The target was the guanine nucleotide exchange factor MSS4 homolog from Hymenoptera.

Target sequence: MSTNIIELKKDTEGKNKDKIYCSFCPSKMLNAGAARLINMDFALPYIHSKAEDKANQSETISAYWLIEDMYTFENIGVSHTVGNVKYLACADCERGPVGWHDLSTKKSYVASCRVKYE

Starting antibody Fv, with the heavy (H:) and light (L:) chains each numbered sequentially: VH: QVQLVQSGAEVKKPGASVKVSCKASGYNFDQNQVNWVRQAPGQGLEWMGWILSALETTNYAQKVQGRVTMTADTSTSTAYMDLRSLRSDDTAVYYCARLTVFTKDKYMDVWGQGTTVTVSS VL: DIVMTQTPLSLSVTPGQPASISCKSSQSLLDSNGDYLLYWYLQKPGQPPQLLIYKASNRFSGVPDRFSGSGSGTDFTLKISRVEAEDVGIYYCMQGLKGSYTFGQGTKVEIK

Structure prediction before any mutation:
Amino acid sequence: MSTNIIELKKDTEGKNKDKIYCSFCPSKMLNAGAARLINMDFALPYIHSKAEDKANQSETISAYWLIEDMYTFENIGVSHTVGNVKYLACADCERGPVGWHDLSTKKSYVASCRVKYE
Amino acid sequence: QVQLVQSGAEVKKPGASVKVSCKASGYNFDQNQVNWVRQAPGQGLEWMGWILSALETTNYAQKVQGRVTMTADTSTSTAYMDLRSLRSDDTAVYYCARLTVFTKDKYMDVWGQGTTVTVSS
Amino acid sequence: DIVMTQTPLSLSVTPGQPASISCKSSQSLLDSNGDYLLYWYLQKPGQPPQLLIYKASNRFSGVPDRFSGSGSGTDFTLKISRVEAEDVGIYYCMQGLKGSYTFGQGTKVEIK
């Protein structure tokens, strides 16, 4: 999602205006107002199913929804550790990565371009 | 079937340690907290802490901080609670309970049968 | 720590009559999702606790509809519209804010 389009998805406090859903199934990951948009570069592997769990090319994504507390998620799945992070995936359909979790800071990041808004 | 099965009763002397096990079946063990809750005779429920293997984290209640260690073996789907420097007021039934934390419901829904720990001289 | 206070601590009820249990917290139980992280458990004699109500008002699967939860902020209520013999036990409220949990003192419900 381009920077201009993602700016339309945040409120005046920088939080998501819309509910955030899995791109592949009806799973709701986050309620409106649950996350804050931040700009940071982080490389994620391209989307694959958890069952496939194969090394893929990565892309750098520069806009993430920050979640301070894992309790905020309505649904999320946690994959294997890669360095100091764990990748995040849809809990229901297991497709991902949709984001990453920092084991040091305990903060979670959902890639703005890998989710649906409603 | 979602199930938590705990180890058997223990009798200990003050100053000893006890390690209670909680074997899980029927769900994704590492994606859920295992909480430990105890109940002294005739008393209410007291939360002791939890372990969440997926995030490699624990959280302990203030009253037992420093005396408790909670661990898990994901290959056997078994959680452990090790309570050290036992005192007579640690006499209780110790329960494990699953808490769904990564889903919308976020509740302790499945409990083990309880493990009686008696600390007496 | 969040203090959870239940009233009454004991309740004796004629079968078929309603019962009401209050739970008050020392601070709001509202989370960032707009949910109240308040839970109700029943511990029947000789059994582990069982979940009745989650997030203040949601009935857990298999719980009879005579049980209902309500409340907001710091004040919460469990109601039993018609108490039955199988409802005997100790009722606990619990808060779950920020991944630390606290139970109320319990309310013993007996049949008259």

All structures and binding effects described here were predicted by computation, and none was measured.

## Round 1: H:A54D and H:L55Q

Together, H:A54D and H:L55Q were expected to hurt binding severely, so the starting antibody remained the working design. In CDR-H2, H:A54 had rested against target V78 and made a backbone hydrogen bond to target K86, while H:L55 had contacted target M70, V78 and H101. The variant could not be placed reliably on the target. Polar side chains probably suited this largely hydrophobic patch poorly, although the two effects could not be separated.

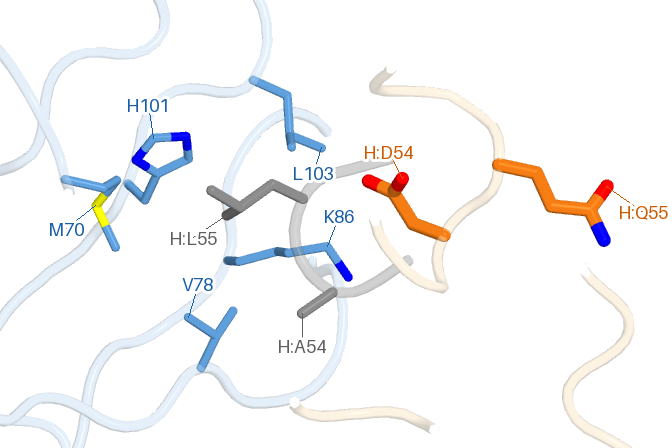
H:A54D and H:L55Q are overlaid on the earlier pose near target M70, V78, K86 and H101, with old side chains in gray, new ones in orange and target residues in blue. In every panel, a dashed line is a polar contact in that particular model; only those that persist from model to model count as bonds in the text.

## Round 2: H:E56G and H:K106M

Pairing H:E56G with H:K106M was also expected to hurt greatly, and both were dropped. H:E56 in CDR-H2 had formed a salt bridge with target K86. H:K106 in CDR-H3 had lain against target Y71 and hydrogen-bonded to the target backbone at Y71 and F73. No dependable model of the new complex emerged. Glycine and methionine cannot supply those polar side-chain interactions, so either loss may have mattered.

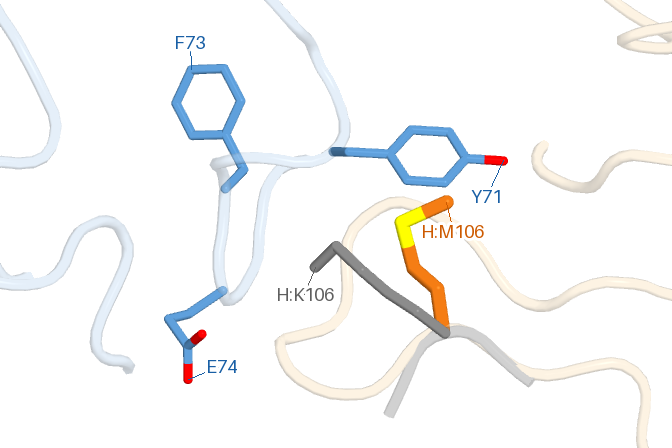
H:K106M is overlaid on the earlier pose beside target Y71, F73 and E74.

## Round 3: H:Q33E

The CDR-H1 swap H:Q33E was expected to help and entered the working design. Glutamate kept the hydrogen bond that glutamine had made to Y71, in a target helix, and also settled against that residue. A carboxylate is a good acceptor for a tyrosine hydroxyl, which may explain the gain. Elsewhere, H:T57 exchanged packing for a hydrogen bond with target K106, and H:Q31 lost its packing against target V78.

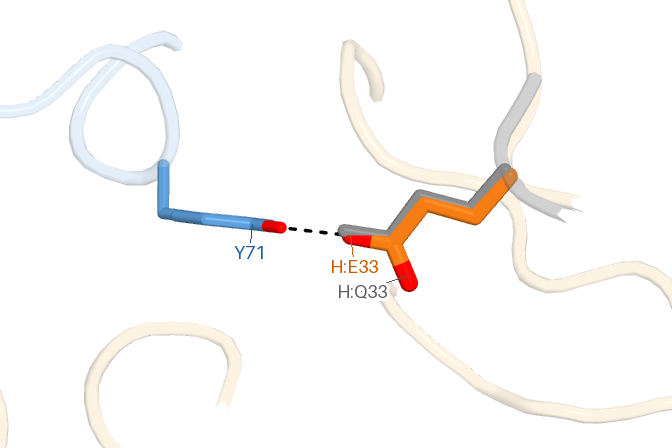
H:Q33E is shown with target Y71.

## Round 4: H:F102G

H:F102G was expected to hurt badly and was rejected. This CDR-H3 phenylalanine had nestled against target M70, I76 and V78, its backbone hydrogen-bonded to that of I76. With glycine, the binding arrangement became uncertain. Removing the ring probably uncovered the hydrophobic patch and may also have loosened the loop.

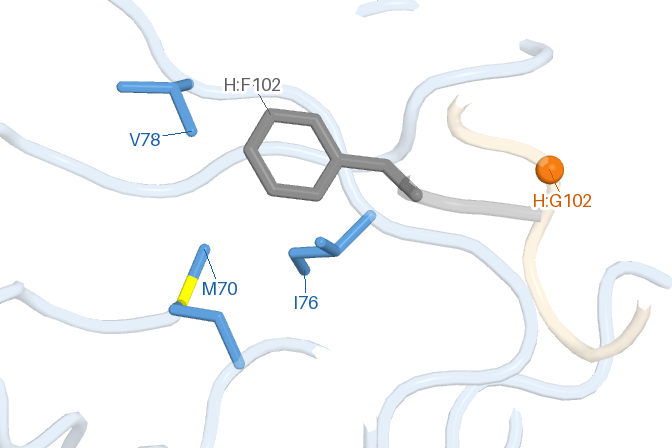
H:F102G is overlaid on the earlier pose with target M70, I76 and V78.

## Round 5: L:Y36T

In CDR-L1, L:Y36T was expected to help, and it was carried forward. Neither tyrosine nor threonine touched the target consistently, so direct contacts did not explain the result. H:W50 and H:L52 both gained contact with target M70, suggesting an indirect effect on how the heavy chain sat.

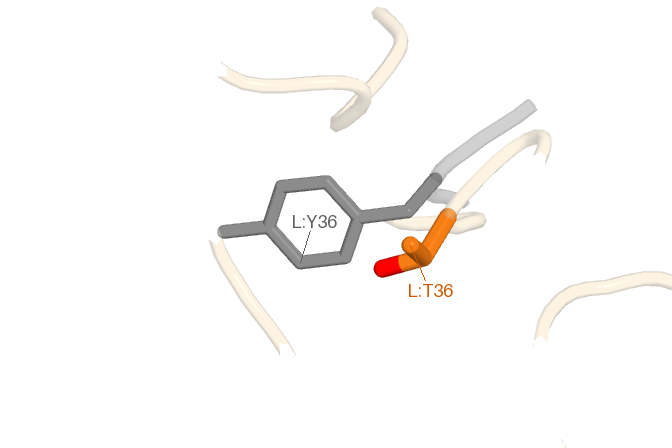
L:Y36T is shown with no target residue close enough to draw.

## Round 6: H:L55D

H:L55D was expected to hurt substantially and was discarded. Leucine had contacted target M70, V78 and H101, with a backbone hydrogen bond to target K106. Aspartate instead hydrogen-bonded to target H101 and leaned on target K106, and the antibody shifted. H:W50 and H:L52 left target M70, and H:A54 left target V78. New contacts, including a salt bridge from H:D30 to target K86, apparently could not offset the loss of hydrophobic packing.

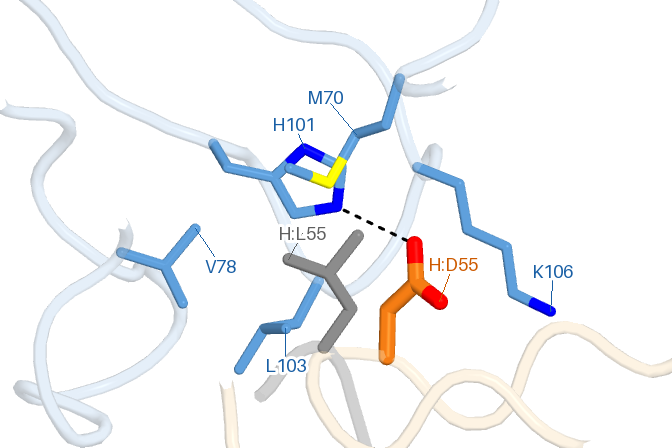
H:L55D is shown among target M70, V78, H101 and K106.

## Round 7: H:K104P

The CDR-H3 swap H:K104P was expected to hurt, leaving the working design unchanged. Like lysine, proline lay against target E74, but the hydrogen bond between the two backbones disappeared. Proline lacks an amide hydrogen and restricts loop shape, either of which could account for the loss.

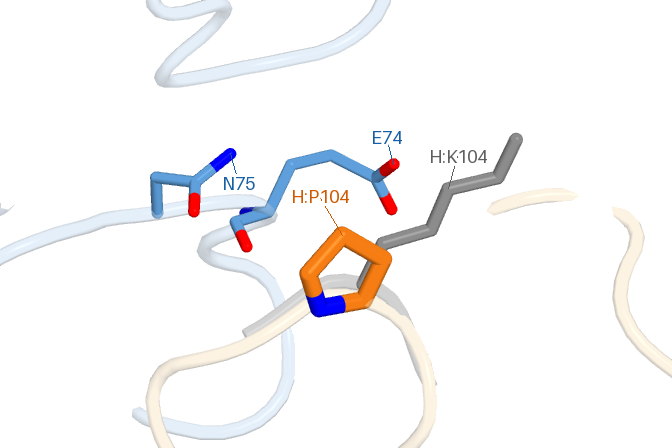
H:K104P is shown beside target E74 and N75.

## Round 8: H:W50Y and H:V101F

Combined, H:W50Y and H:V101F were expected to hurt severely, and neither was kept. H:W50 in CDR-H2 had contacted target M70, while H:V101 in CDR-H3 had fitted against target M70 and Y71. The variant had no reliable placement. Phenylalanine may have crowded the target helix, or tyrosine may have filled the tryptophan's space poorly, but the pair did not distinguish these explanations.

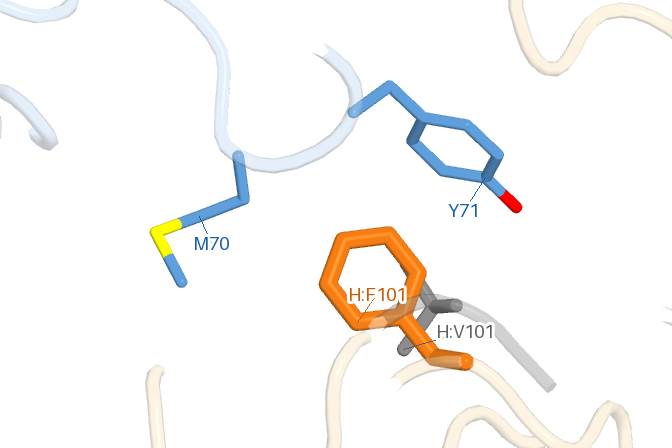
H:V101F is shown with target M70 and Y71.

## Round 9: H:L99R

Little change was expected from H:L99R, and the working design stayed as it was. Leucine at this CDR-H3 position had made no steady contact, and arginine only grazed target Y71. H:L52 and H:F102 gained packing against that tyrosine while H:K106 lost it, and H:W50 and H:L52 lost contact with target M70. These changes may have roughly cancelled.

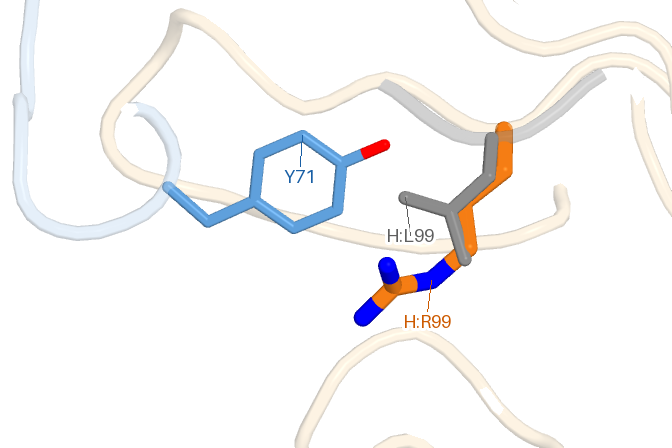
H:L99R is shown near target Y71.

## Round 10: H:W50V

H:W50V was expected to hurt greatly and was set aside. Tryptophan had touched target M70, whereas valine gave no trustworthy model of the complex. That contact alone was an unlikely explanation, since it had vanished in round 9 at no net cost. The large ring may instead have supported the surrounding binding loops.

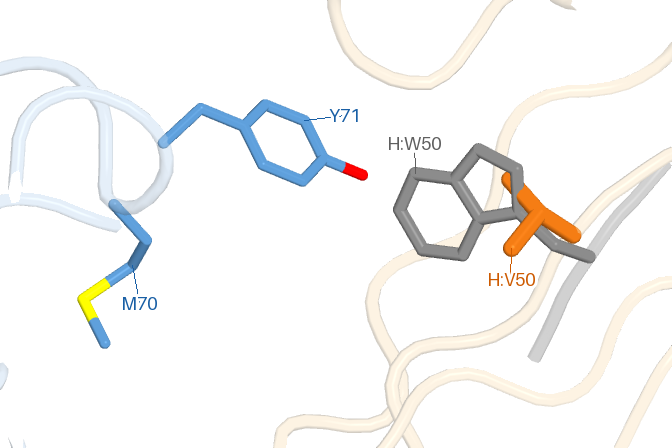
H:W50V is shown with target M70 and Y71.

## Round 11: H:K104A

H:K104A was expected neither to help nor to hurt appreciably, and it was not adopted. Alanine gave up lysine's packing against target E74 but preserved the backbone hydrogen bond, while H:W50 gained packing and a hydrogen bond with target Y71. Set beside the proline result, this suggested that the backbone at H:104 mattered more than the side chain.

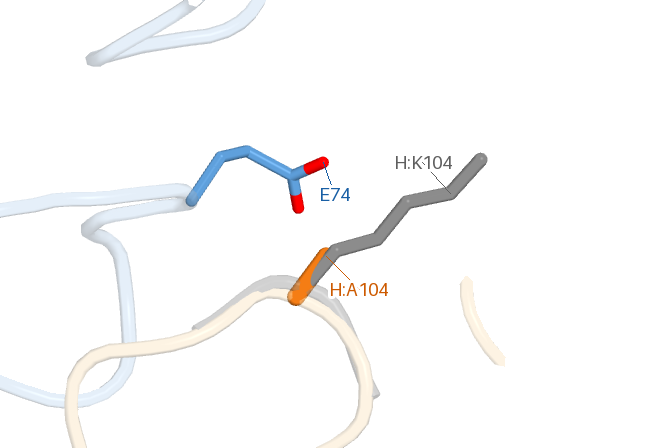
H:K104A is shown beside target E74.

## Round 12: L:G96L

The CDR-L3 swap L:G96L was expected to help and joined the working design. Neither residue made a persistent target contact. H:F102 gained contact with target Y71, but H:W50 and H:L52 parted from target M70, and H:K106 lost its hydrogen bond to the backbone of target F73. The contacts offered no clear explanation, although leucine may have steadied the loop or filled space within the antibody.

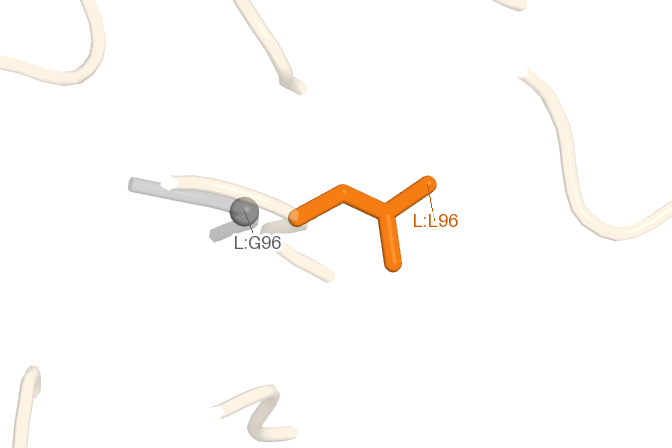
L:G96L is shown with no target residue near enough to include.

## Round 13: H:L55V

Shortening the side chain with H:L55V was expected to hurt, so leucine stayed. Valine still touched target M70 and H101 but no longer reached V78. Target K106 gained hydrogen bonds with the valine backbone and with H:T57, and H:L52 met target Y71, apparently without making up the difference. The penalty was milder than with aspartate, consistent with a need for both hydrophobicity and reach.

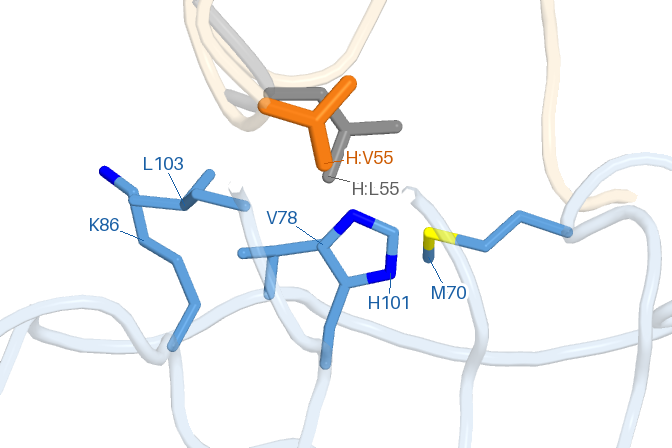
H:L55V is shown among target M70, V78, K86 and H101.

## Round 14: H:T57E and H:L99R

As a pair, H:T57E and H:L99R were expected to help, and both were retained. In CDR-H2, threonine had only brushed target K106, whereas glutamate lay against it and formed a salt bridge. H:R99 lightly touched target Y71, where leucine had made no steady contact. H:L52 also gained contact with target Y71, and H:K106 traded its packing there for hydrogen bonds to the target backbone at Y71 and F73. Because H:L99R alone had been neutral, the salt bridge was the likelier cause, but that comparison used an earlier design and H:T57E was never tried alone.

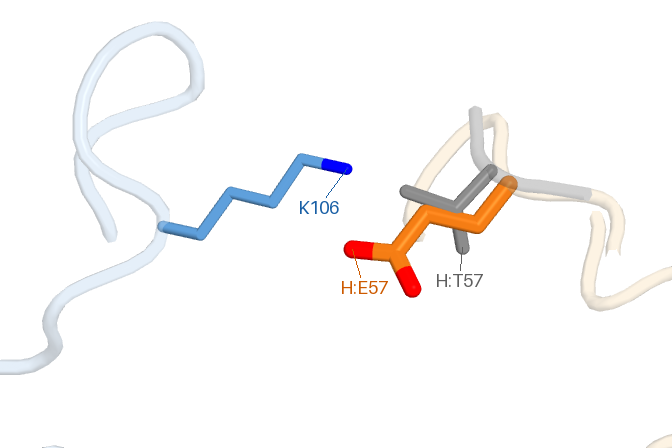
H:T57E is shown with target K106.

## Round 15: L:K98R

Binding was expected to stay about the same with L:K98R, which was not taken forward. The CDR-L3 lysine had rested against target D69, while arginine formed a salt bridge with it and reached target Y71. The contacts did not explain why these additions brought no benefit.

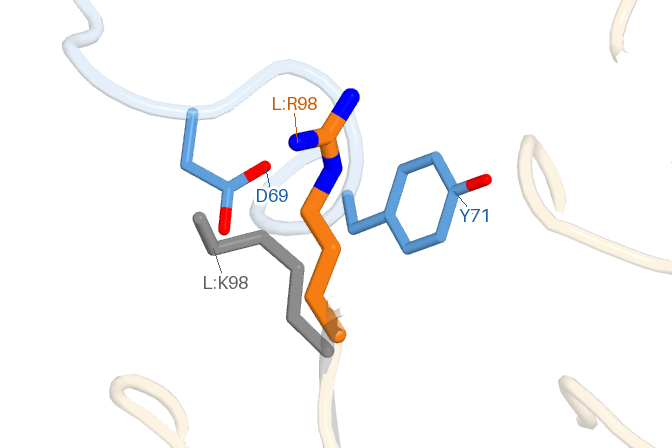
L:K98R is shown beside target D69 and Y71.

## The resulting design

The best design overall came from round 14 and carried H:Q33E, H:T57E, H:L99R, L:Y36T and L:G96L. Together, these swaps were expected to help binding greatly relative to the start.

Final sequence: VH: QVQLVQSGAEVKKPGASVKVSCKASGYNFDQNEVNWVRQAPGQGLEWMGWILSALEETNYAQKVQGRVTMTADTSTSTAYMDLRSLRSDDTAVYYCARRTVFTKDKYMDVWGQGTTVTVSS VL: DIVMTQTPLSLSVTPGQPASISCKSSQSLLDSNGDTLLYWYLQKPGQPPQLLIYKASNRFSGVPDRFSGSGSGTDFTLKISRVEAEDVGIYYCMQLLKGSYTFGQGTKVEIK

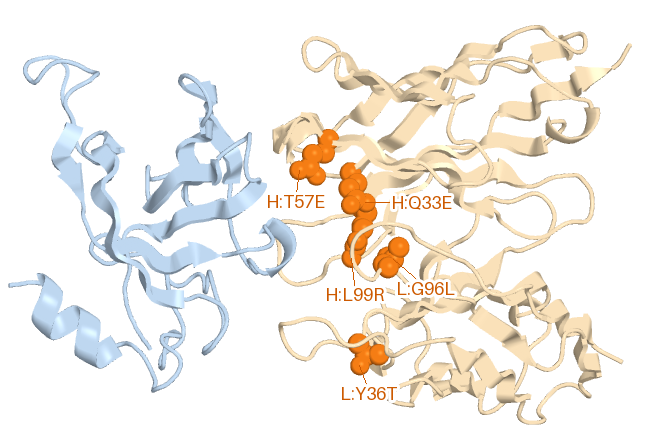
The whole final complex is shown with the target in pale blue, the antibody in pale orange and the side chains that differ from the start as orange spheres.

## What the predictions favored

The predictions favored hydrophobic cover for target M70, I76 and V78, supplied by leucine at H:55 and phenylalanine at H:102. Small nonpolar residues at H:54 and H:101 accompanied them, though neither was varied alone, and tryptophan was preferred at H:50, perhaps for support.

Around this core, the favored design placed glutamates at H:33, H:56 and H:57, facing target Y71, K86 and K106 respectively. It engaged the target backbone through the lysine at H:106 and the backbone of H:104, where lysine or alanine served. Threonine at L:36 and leucine at L:96 were favored without steady target contact.

The changes to avoid, according to the predictions, were a negative charge or a shorter side chain at H:55, loss of the large rings at H:50 and H:102, and proline at H:104.